# Substitutions in a nanobody against a PepSY domain protein

The target is a PepSY domain-containing protein from Alphaproteobacteria; the sequence used may be a single domain of it. The site spans a helix face, adjacent strands and nearby loops.

Target sequence: MSTAVFGLFSSFGGLVANAQTSDVEDVKNLLAAQVRDQGHTCDEPQSATKEENLSKPDEEVWDLECEDATYRVKLVPDMAAEIEKIE

The binder is a 121-residue nanobody (VHH). Both chains are numbered sequentially, with no antibody numbering scheme.

Starting design: QVQLVETGGGSVQAGDSLTLSCAASERISSFAYLGWYRQVPGKEREPVAALWNLDGWINYADSVEGRFTISRDNAKNTMYLRMSSLKPEDTAVYYCAARRSLSSSDPSLYWGQGTQVTVSS

In silico complex, binder last:
Amino acid sequence: MSTAVFGLFSSFGGLVANAQTSDVEDVKNLLAAQVRDQGHTCDEPQSATKEENLSKPDEEVWDLECEDATYRVKLVPDMAAEIEKIE
Amino acid sequence: QVQLVETGGGSVQAGDSLTLSCAASERISSFAYLGWYRQVPGKEREPVAALWNLDGWINYADSVEGRFTISRDNAKNTMYLRMSSLKPEDTAVYYCAARRSLSSSDPSLYWGQGTQVTVSS
């Protein structure tokens, strides 16, 4: 919809400092889409946390907390994301 | 097909700086992943620097952190790797790579043909 950069042409009104605010809300939704695309159920993503200690240049690791489970999502550049349920 | 072309390689001496360029045939701002890799003969290609468009996060291999900087210029449709304080161990063929989207149905990673960097002691 709108860009994540400095609020350009997105929503009218309010503080749309998307460039200042974390992209975490966008990341949360994108990760949920990946999890659901692979057949998991995450109806209500609640938070996304980057696991920097587990991440490498070509492996970005996130924990996505959904209502009934936490999913560890490992993004790799040449494969579908690796998804592990870690409740 | 995404086409990527690296330029800027060459021979330099230890301590020198060099900037590599990667020109893309498609809009570079829309790729889900942009990365630089290098390969020494007889070894596997290894990641050097990466930019994930998901959150704009840039990560470097430990061996180059603090010395190399990945960046991009969306108007020129070009990604860069600025390499400073070069060491003989940085001698390799450098490749840029890009992935169009995170979709699990299209996990293709596109590669350039590579550019040689040689660092003499």
């Amino acid at each position: 919809m709108s860009t994540a950069v400095f609020g350009l042409f997105s929503s009218f009104g309010g503080l749309v400092a998307n460039a200042q605010t974390s992209d975490v809300e966008d990341v949360k939704n994108l990760l949920a889409a990946q999890v659901r695309d692979q057949g998991h159920t995450c109806d209500e993503p609640q938070s996304a946390t980057k696991e920097e200690n587990l991440s490498k240049p070509d492996e970005e690791v996130w924990d996505l907390e959904c209502e009934d489970a936490t999913y560890r999502v490992k993004l790799v550049p040449d494969m579908a994301a690796e998804i592990e349920k870690i409740e | 097909q995404v086409q990527l072309v690296e330029t800027g390689g060459g021979s330099v001496q230890a301590g020198d700086s060099l900037t590599l360029s990667c020109a893309a045939s498609e809009r570079i701002s829309s790729f889900a992943y942009l990365g630089w890799y290098r390969q020494v003969p007889g070894k596997e290609r290894e990641p050097v620097a990466a930019l994930w468009n998901l959150d704009g996060w840039i990560n470097y291999a430990d061996s180059v952190e603090g010395r190399f900087t990945i960046s991009r210029d969306n108007a020129k449709n070009t990604m860069y790797l600025r390499m400073s304080s070069l060491k003989p161990e940085d001698t390799a063929v450098y490749y840029c790579a890009a992935r169009r989207s995170l979709s699990s149905s299209d996990p293709s990673l596109y590669w350039g043909q590579g550019t040689q960097v040689t660092v003499s002691s």

Nothing here is measured: every structure and outcome is a prediction. Each round modifies the incumbent, the best design so far. Substitutions always refer to the binder.

## Round 1: N59E

The predicted outcome of N59E for target engagement is a loss. Binder N59, in CDR2, rests against target K56 and P57. Although glutamate might seem to suit a neighbouring lysine, the variant cannot be placed reliably, so the cause stays open. The starting design remains the incumbent.

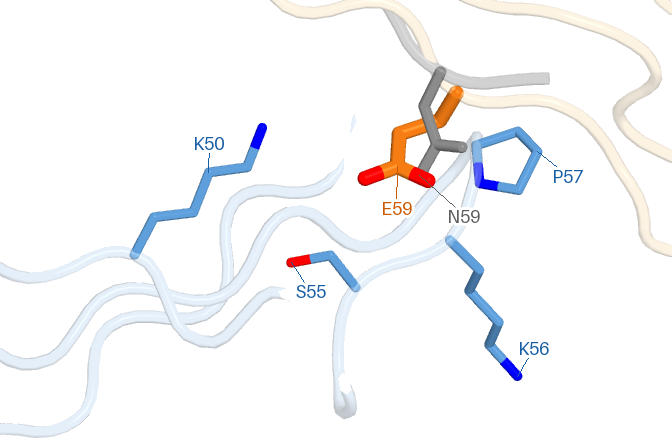
N59E beside target K50, S55, K56 and P57, with the old side chain gray, the new one orange and target residues blue. The close-ups each come from a single predicted structure, whose polar contacts are dashed; the text counts only contacts that most of the models share.

## Round 2: W52N, L54F, P107T

The computed affinity conferred by W52N, L54F and P107T trails the incumbent's by far. Binder W52 covers target D58, E60 and L75 to P77, and hydrogen-bonds to the backbone of target P57. Binder L54 meets target V27, L30 and W62, while CDR3's P107 meets target M79. No dependable pose emerges. Losing the broad indole is a plausible cause, though not an isolated one.

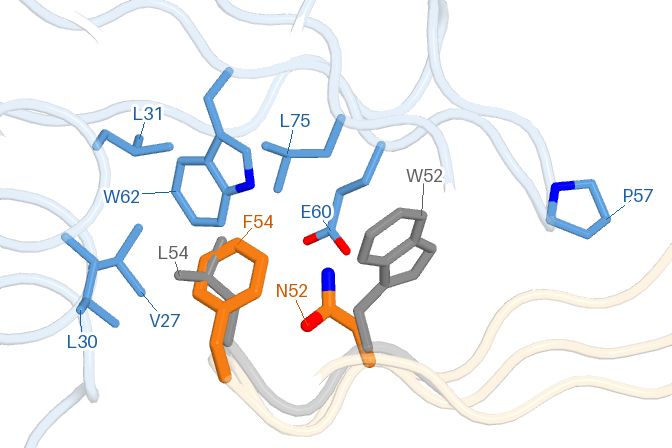
L54F and W52N laid onto the earlier pose, near target V27, L30, P57, W62 and L75.

## Round 3: I58L, R100K, S108I

The I58L, R100K, S108I variant is predicted to bind more tightly than the incumbent. Position 58 is in CDR2 and the others are in CDR3. None holds a steady target contact before or after, so contacts do not explain the gain. All three are carried forward.

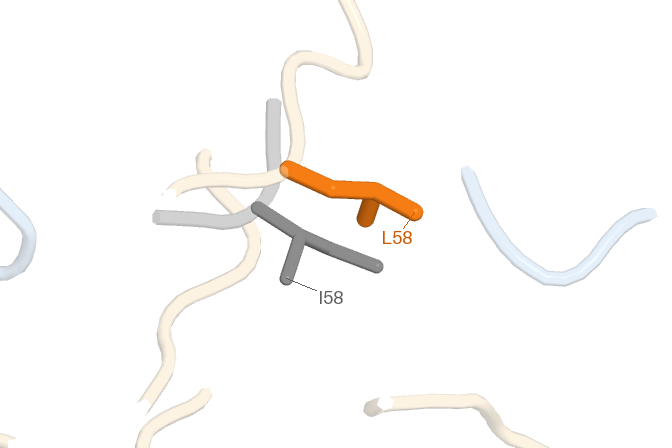
I58L, with no target residue close enough to draw.

## Round 4: N59E

Relative to the new incumbent, N59E makes the modelled interaction weaker. The binder adopts a different pose, in which its residue 59 leaves target K56 and P57 and only grazes target F6, G7, F9 and S10. Asparagine stays.

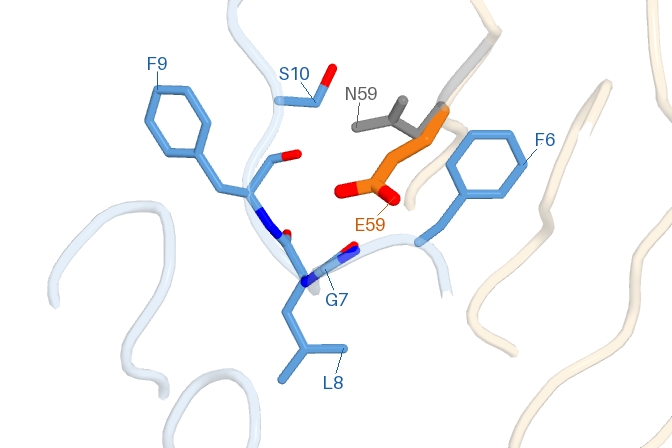
N59E with the old binder laid onto the new pose, beside target F6 to S10.

## Round 5: W57S

For W57S, the predicted outcome is an improvement. Binder W57, in CDR2, lies against target K50, E52, S55 and E60, all charged or polar. Serine instead hydrogen-bonds to target K50 and E60. A small hydroxyl group probably suits this patch better than a large aromatic ring. W57S joins the incumbent.

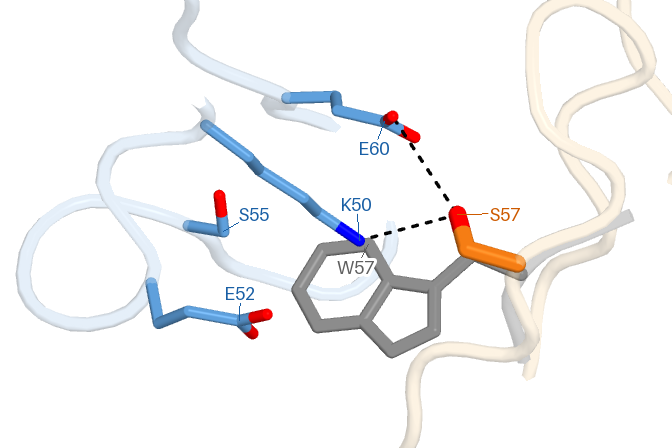
W57S among target K50, E52, S55 and E60.

## Round 6: I28L, Y33W, P107R

With I28L, Y33W and P107R, expected affinity falls far below the incumbent's. CDR1 position 28 has no steady contact either way. Binder W33 keeps tyrosine's contact with target P77 and adds a hydrogen bond to the target P57 backbone, while binder R107 reaches target A80 as well as M79. Binder L54 loses target L31, but the contacts hardly account for so large a drop. The set is discarded.

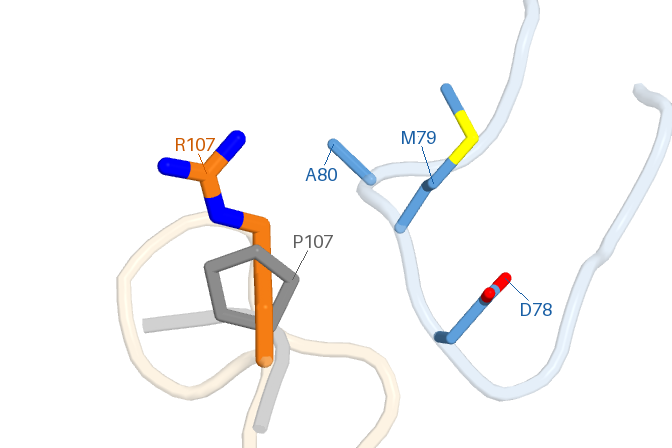
P107R beside target D78, M79 and A80.

## Round 7: A32F, N53G, N59E

The A32F, N53G, N59E variant binds more tightly than the incumbent in the prediction. In CDR1, binder F32 reaches hydrophobic target L75, where alanine made no steady contact. In CDR2, G53 turns a faint contact with target T21 into a backbone-to-backbone hydrogen bond, perhaps helped by glycine's flexibility. Binder E59 rests on target S55, K56 and P57, despite the like charge of nearby target E52.

Binder Y33 now bonds to the target P57 backbone, and binder W52 moves its bond from there to target K56. Binder L102 loses its bond to target Q34 and its contact with target L75. All three substitutions are kept, with no individual credit. Since N59E alone was unfavourable twice, it may depend on its surroundings or simply be offset by its companions.

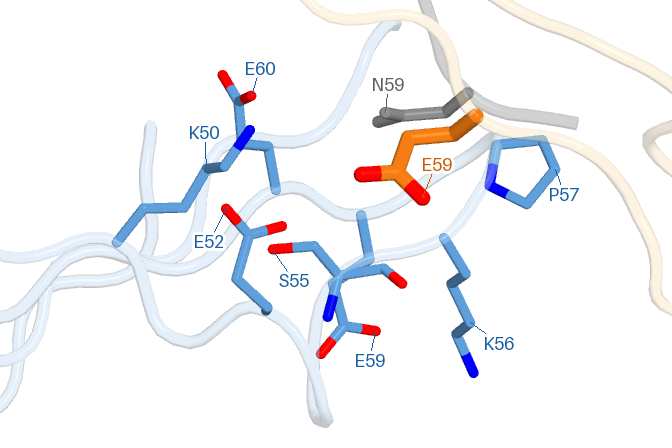
N59E near target K50, E52, S55, K56 and P57.

## Round 8: F32W, Y33F, L54E

Together, F32W, Y33F and L54E make the predicted interaction far weaker, and no reliable pose remains. The trio enlarges the ring facing target L75, removes the hydroxyl from the tyrosine bonded to target P57, and puts a charge where leucine met target V27, L30, L31 and W62. Burying that charge is a likely penalty. None is retained.

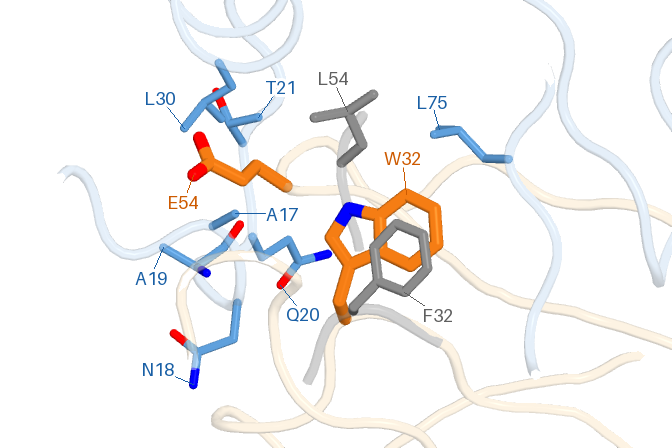
L54E and F32W laid onto the earlier pose, near target T21, L30 and L75.

## Round 9: E59N, K100R, P107D

The computed outcome of E59N, K100R and P107D is a loss. Binder N59 removes the like-charge pairing with target E52 but gives up target S55, and position 100 still has no steady contact. Binder D107 only brushes target P77 to A80, where proline sat against M79; an acid may be a poor match for that methionine and neighbouring D78. The incumbent stands.

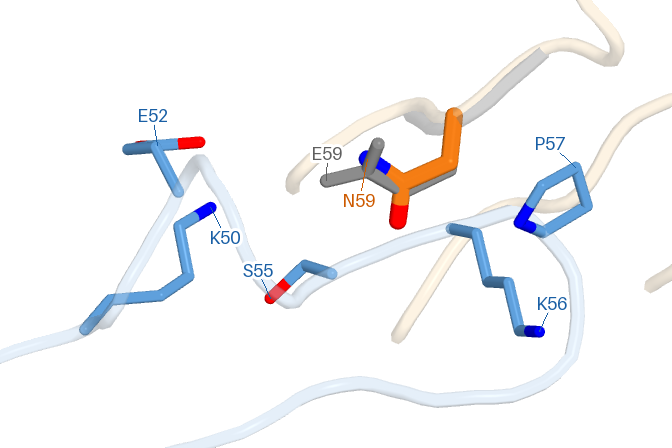
E59N beside target K50, E52, S55, K56 and P57.

## Round 10: F31L, E59N, K100R

Predicted affinity with F31L, E59N and K100R trails the incumbent's. Binder positions 31 (CDR1) and 100 make no steady contacts. As in the previous round, binder residue 59 loses target S55, and binder W52's hydrogen bond returns from target K56 to P57. The shared reversions may be responsible, but they are never separated. The variant is dropped.

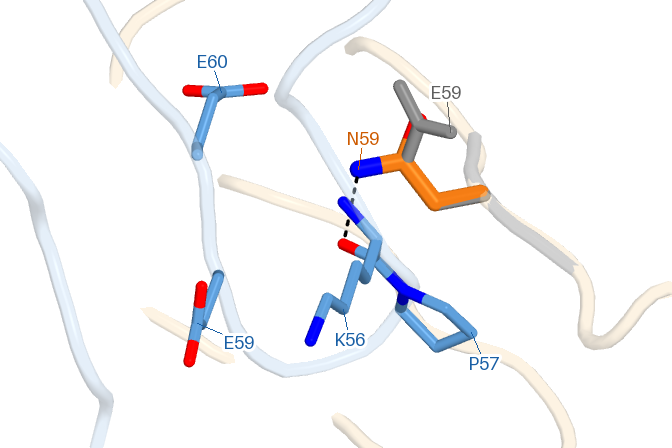
E59N with the old binder laid onto the new pose, near target K56, P57, E59 and E60.

## Round 11: S29D, S30H, D55N

The S29D, S30H, D55N variant is expected to bind less tightly than the incumbent. The CDR1 substitutions lose only faint contacts with target N18 to Q20. In CDR2, N55 stays against target W62 but lacks aspartate's salt bridge to target K50 and backbone bond to target T21. Binder S57 also loses its bond to target E60. This polar network seems to outweigh any repulsion between binder D55 and target E60. The incumbent is unchanged.

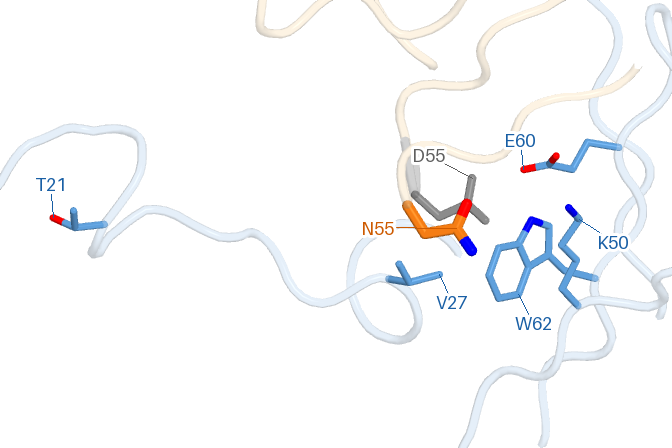
D55N among target T21, V27, K50, E60 and W62.

## Round 12: L54A, S101G, P107S

Relative to the incumbent, L54A, S101G and P107S greatly weaken the modelled interaction. Binder A54 only skims the surface that leucine covered, losing target L31 and W62 altogether. CDR3 position 101 has no steady contact, and binder S107 still meets target M79. An underfilled hydrophobic patch is the likeliest explanation. The set is rejected.

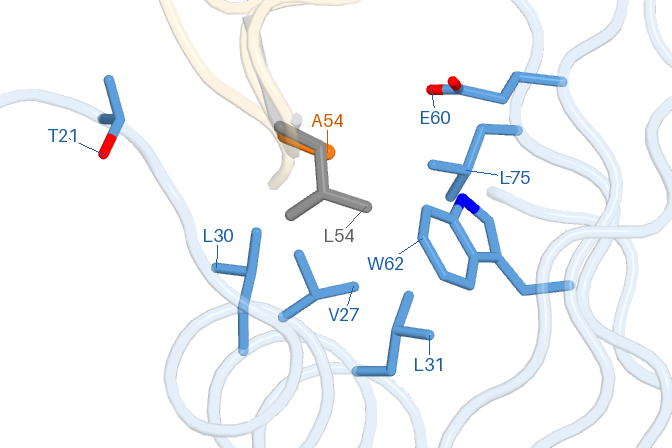
L54A facing target V27, L30, L31, W62 and L75.

## Round 13: S30L, G56Y, R99I

For S30L, G56Y and R99I, the predicted outcome is a large loss, with no trustworthy pose. Binder S30 and CDR2's G56 have only light contacts along target N18 to T21. Binder R99, in CDR3, hydrogen-bonds to the backbone of target V76, P77 and M79, which an isoleucine side chain cannot do. Tyrosine at 56 might also crowd the interface. None is kept.

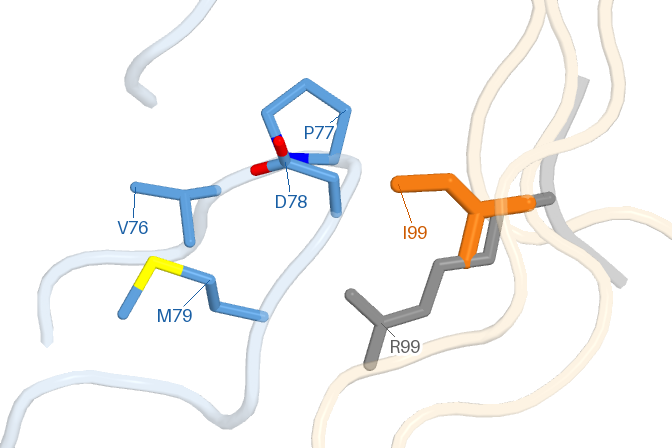
R99I laid onto the earlier pose, beside target V76 to M79.

## Round 14: L102I

The computed affinity conferred by L102I roughly equals the incumbent's. Either isomer at this CDR3 position lies against target Q34, suggesting that the branching matters little here. Binder S104 loses contact with target Q38 at no evident cost. Leucine stays.

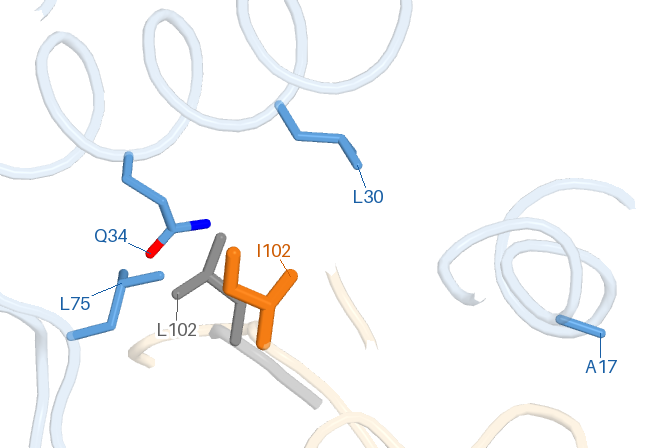
L102I near target A17, L30, Q34 and L75.

## Round 15: S29G, Y33L, R99K

The S29G, Y33L, R99K variant is predicted to bind far less tightly, and its placement is unresolved. Binder S29 only grazes target Q20, but binder Y33 and R99 both hydrogen-bond to target backbone and lie against target P77. Leucine lacks tyrosine's ring and hydroxyl; lysine keeps arginine's charge but lacks its spread of hydrogen-bond donors. Either could explain the drop. The incumbent stands.

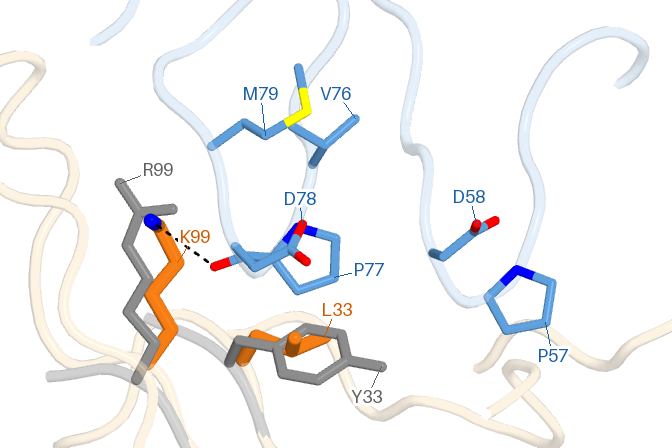
R99K and Y33L near target P57, D58 and V76 to M79.

## Round 16: F32L, E59K, P107H

Combined, F32L, E59K and P107H leave the predicted interaction about as strong as the incumbent's. Binder K59 forms a salt bridge with target E52, and binder H107 contacts target A80 as well as M79. However, binder L32 scarcely reaches target L75, binder Y33 loses its backbone bond, and binder W52's bond shifts back to target P57. Gains and losses may cancel. The incumbent is retained.

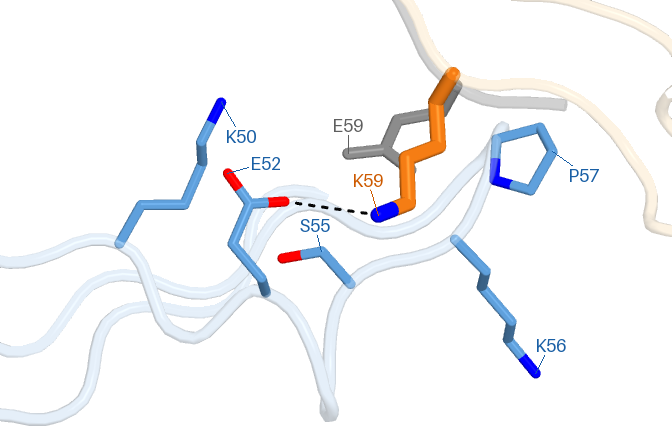
E59K beside target K50, E52, S55, K56 and P57.

## The resulting design

The best design comes from round 7 and carries A32F, N53G, W57S, I58L, N59E, R100K and S108I. It is predicted to bind far better than the start, with moderate confidence in the modelled interface.

Final sequence: QVQLVETGGGSVQAGDSLTLSCAASERISSFFYLGWYRQVPGKEREPVAALWGLDGSLEYADSVEGRFTISRDNAKNTMYLRMSSLKPEDTAVYYCAARKSLSSSDPILYWGQGTQVTVSS

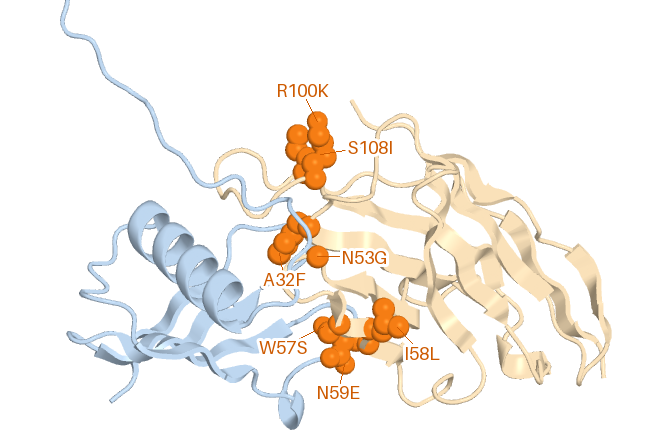
The whole final complex, with the target pale blue, the binder pale orange and side chains that differ from the start as orange spheres.

## What this target wants

The predictions favor a hydrophobic core built on CDR2: binder W52 across target E60 and L75 to P77, and binder L54 against target V27, L30, L31 and W62. Around it, they favor hydrogen bonds to target loop backbone from binder Y33 and R99. At target K50 and E60, they favor an acid at binder 55 and a small hydroxyl at 57. Only the serine's benefit is isolated; the other preferences are inferred from grouped substitutions.

Binder F32 against target L75 and G53 beside target T21 arrive together in a favorable set. Binder 102 accepts leucine or isoleucine, while the preference at 59 appears to depend on context and is not explained by charge alone.

The predictions argue against shrinking W52, replacing L54 with a small, charged or aromatic residue, neutralizing D55, or exchanging Y33 or R99 even for similar side chains. Extra contacts alone do not guarantee a better predicted binder.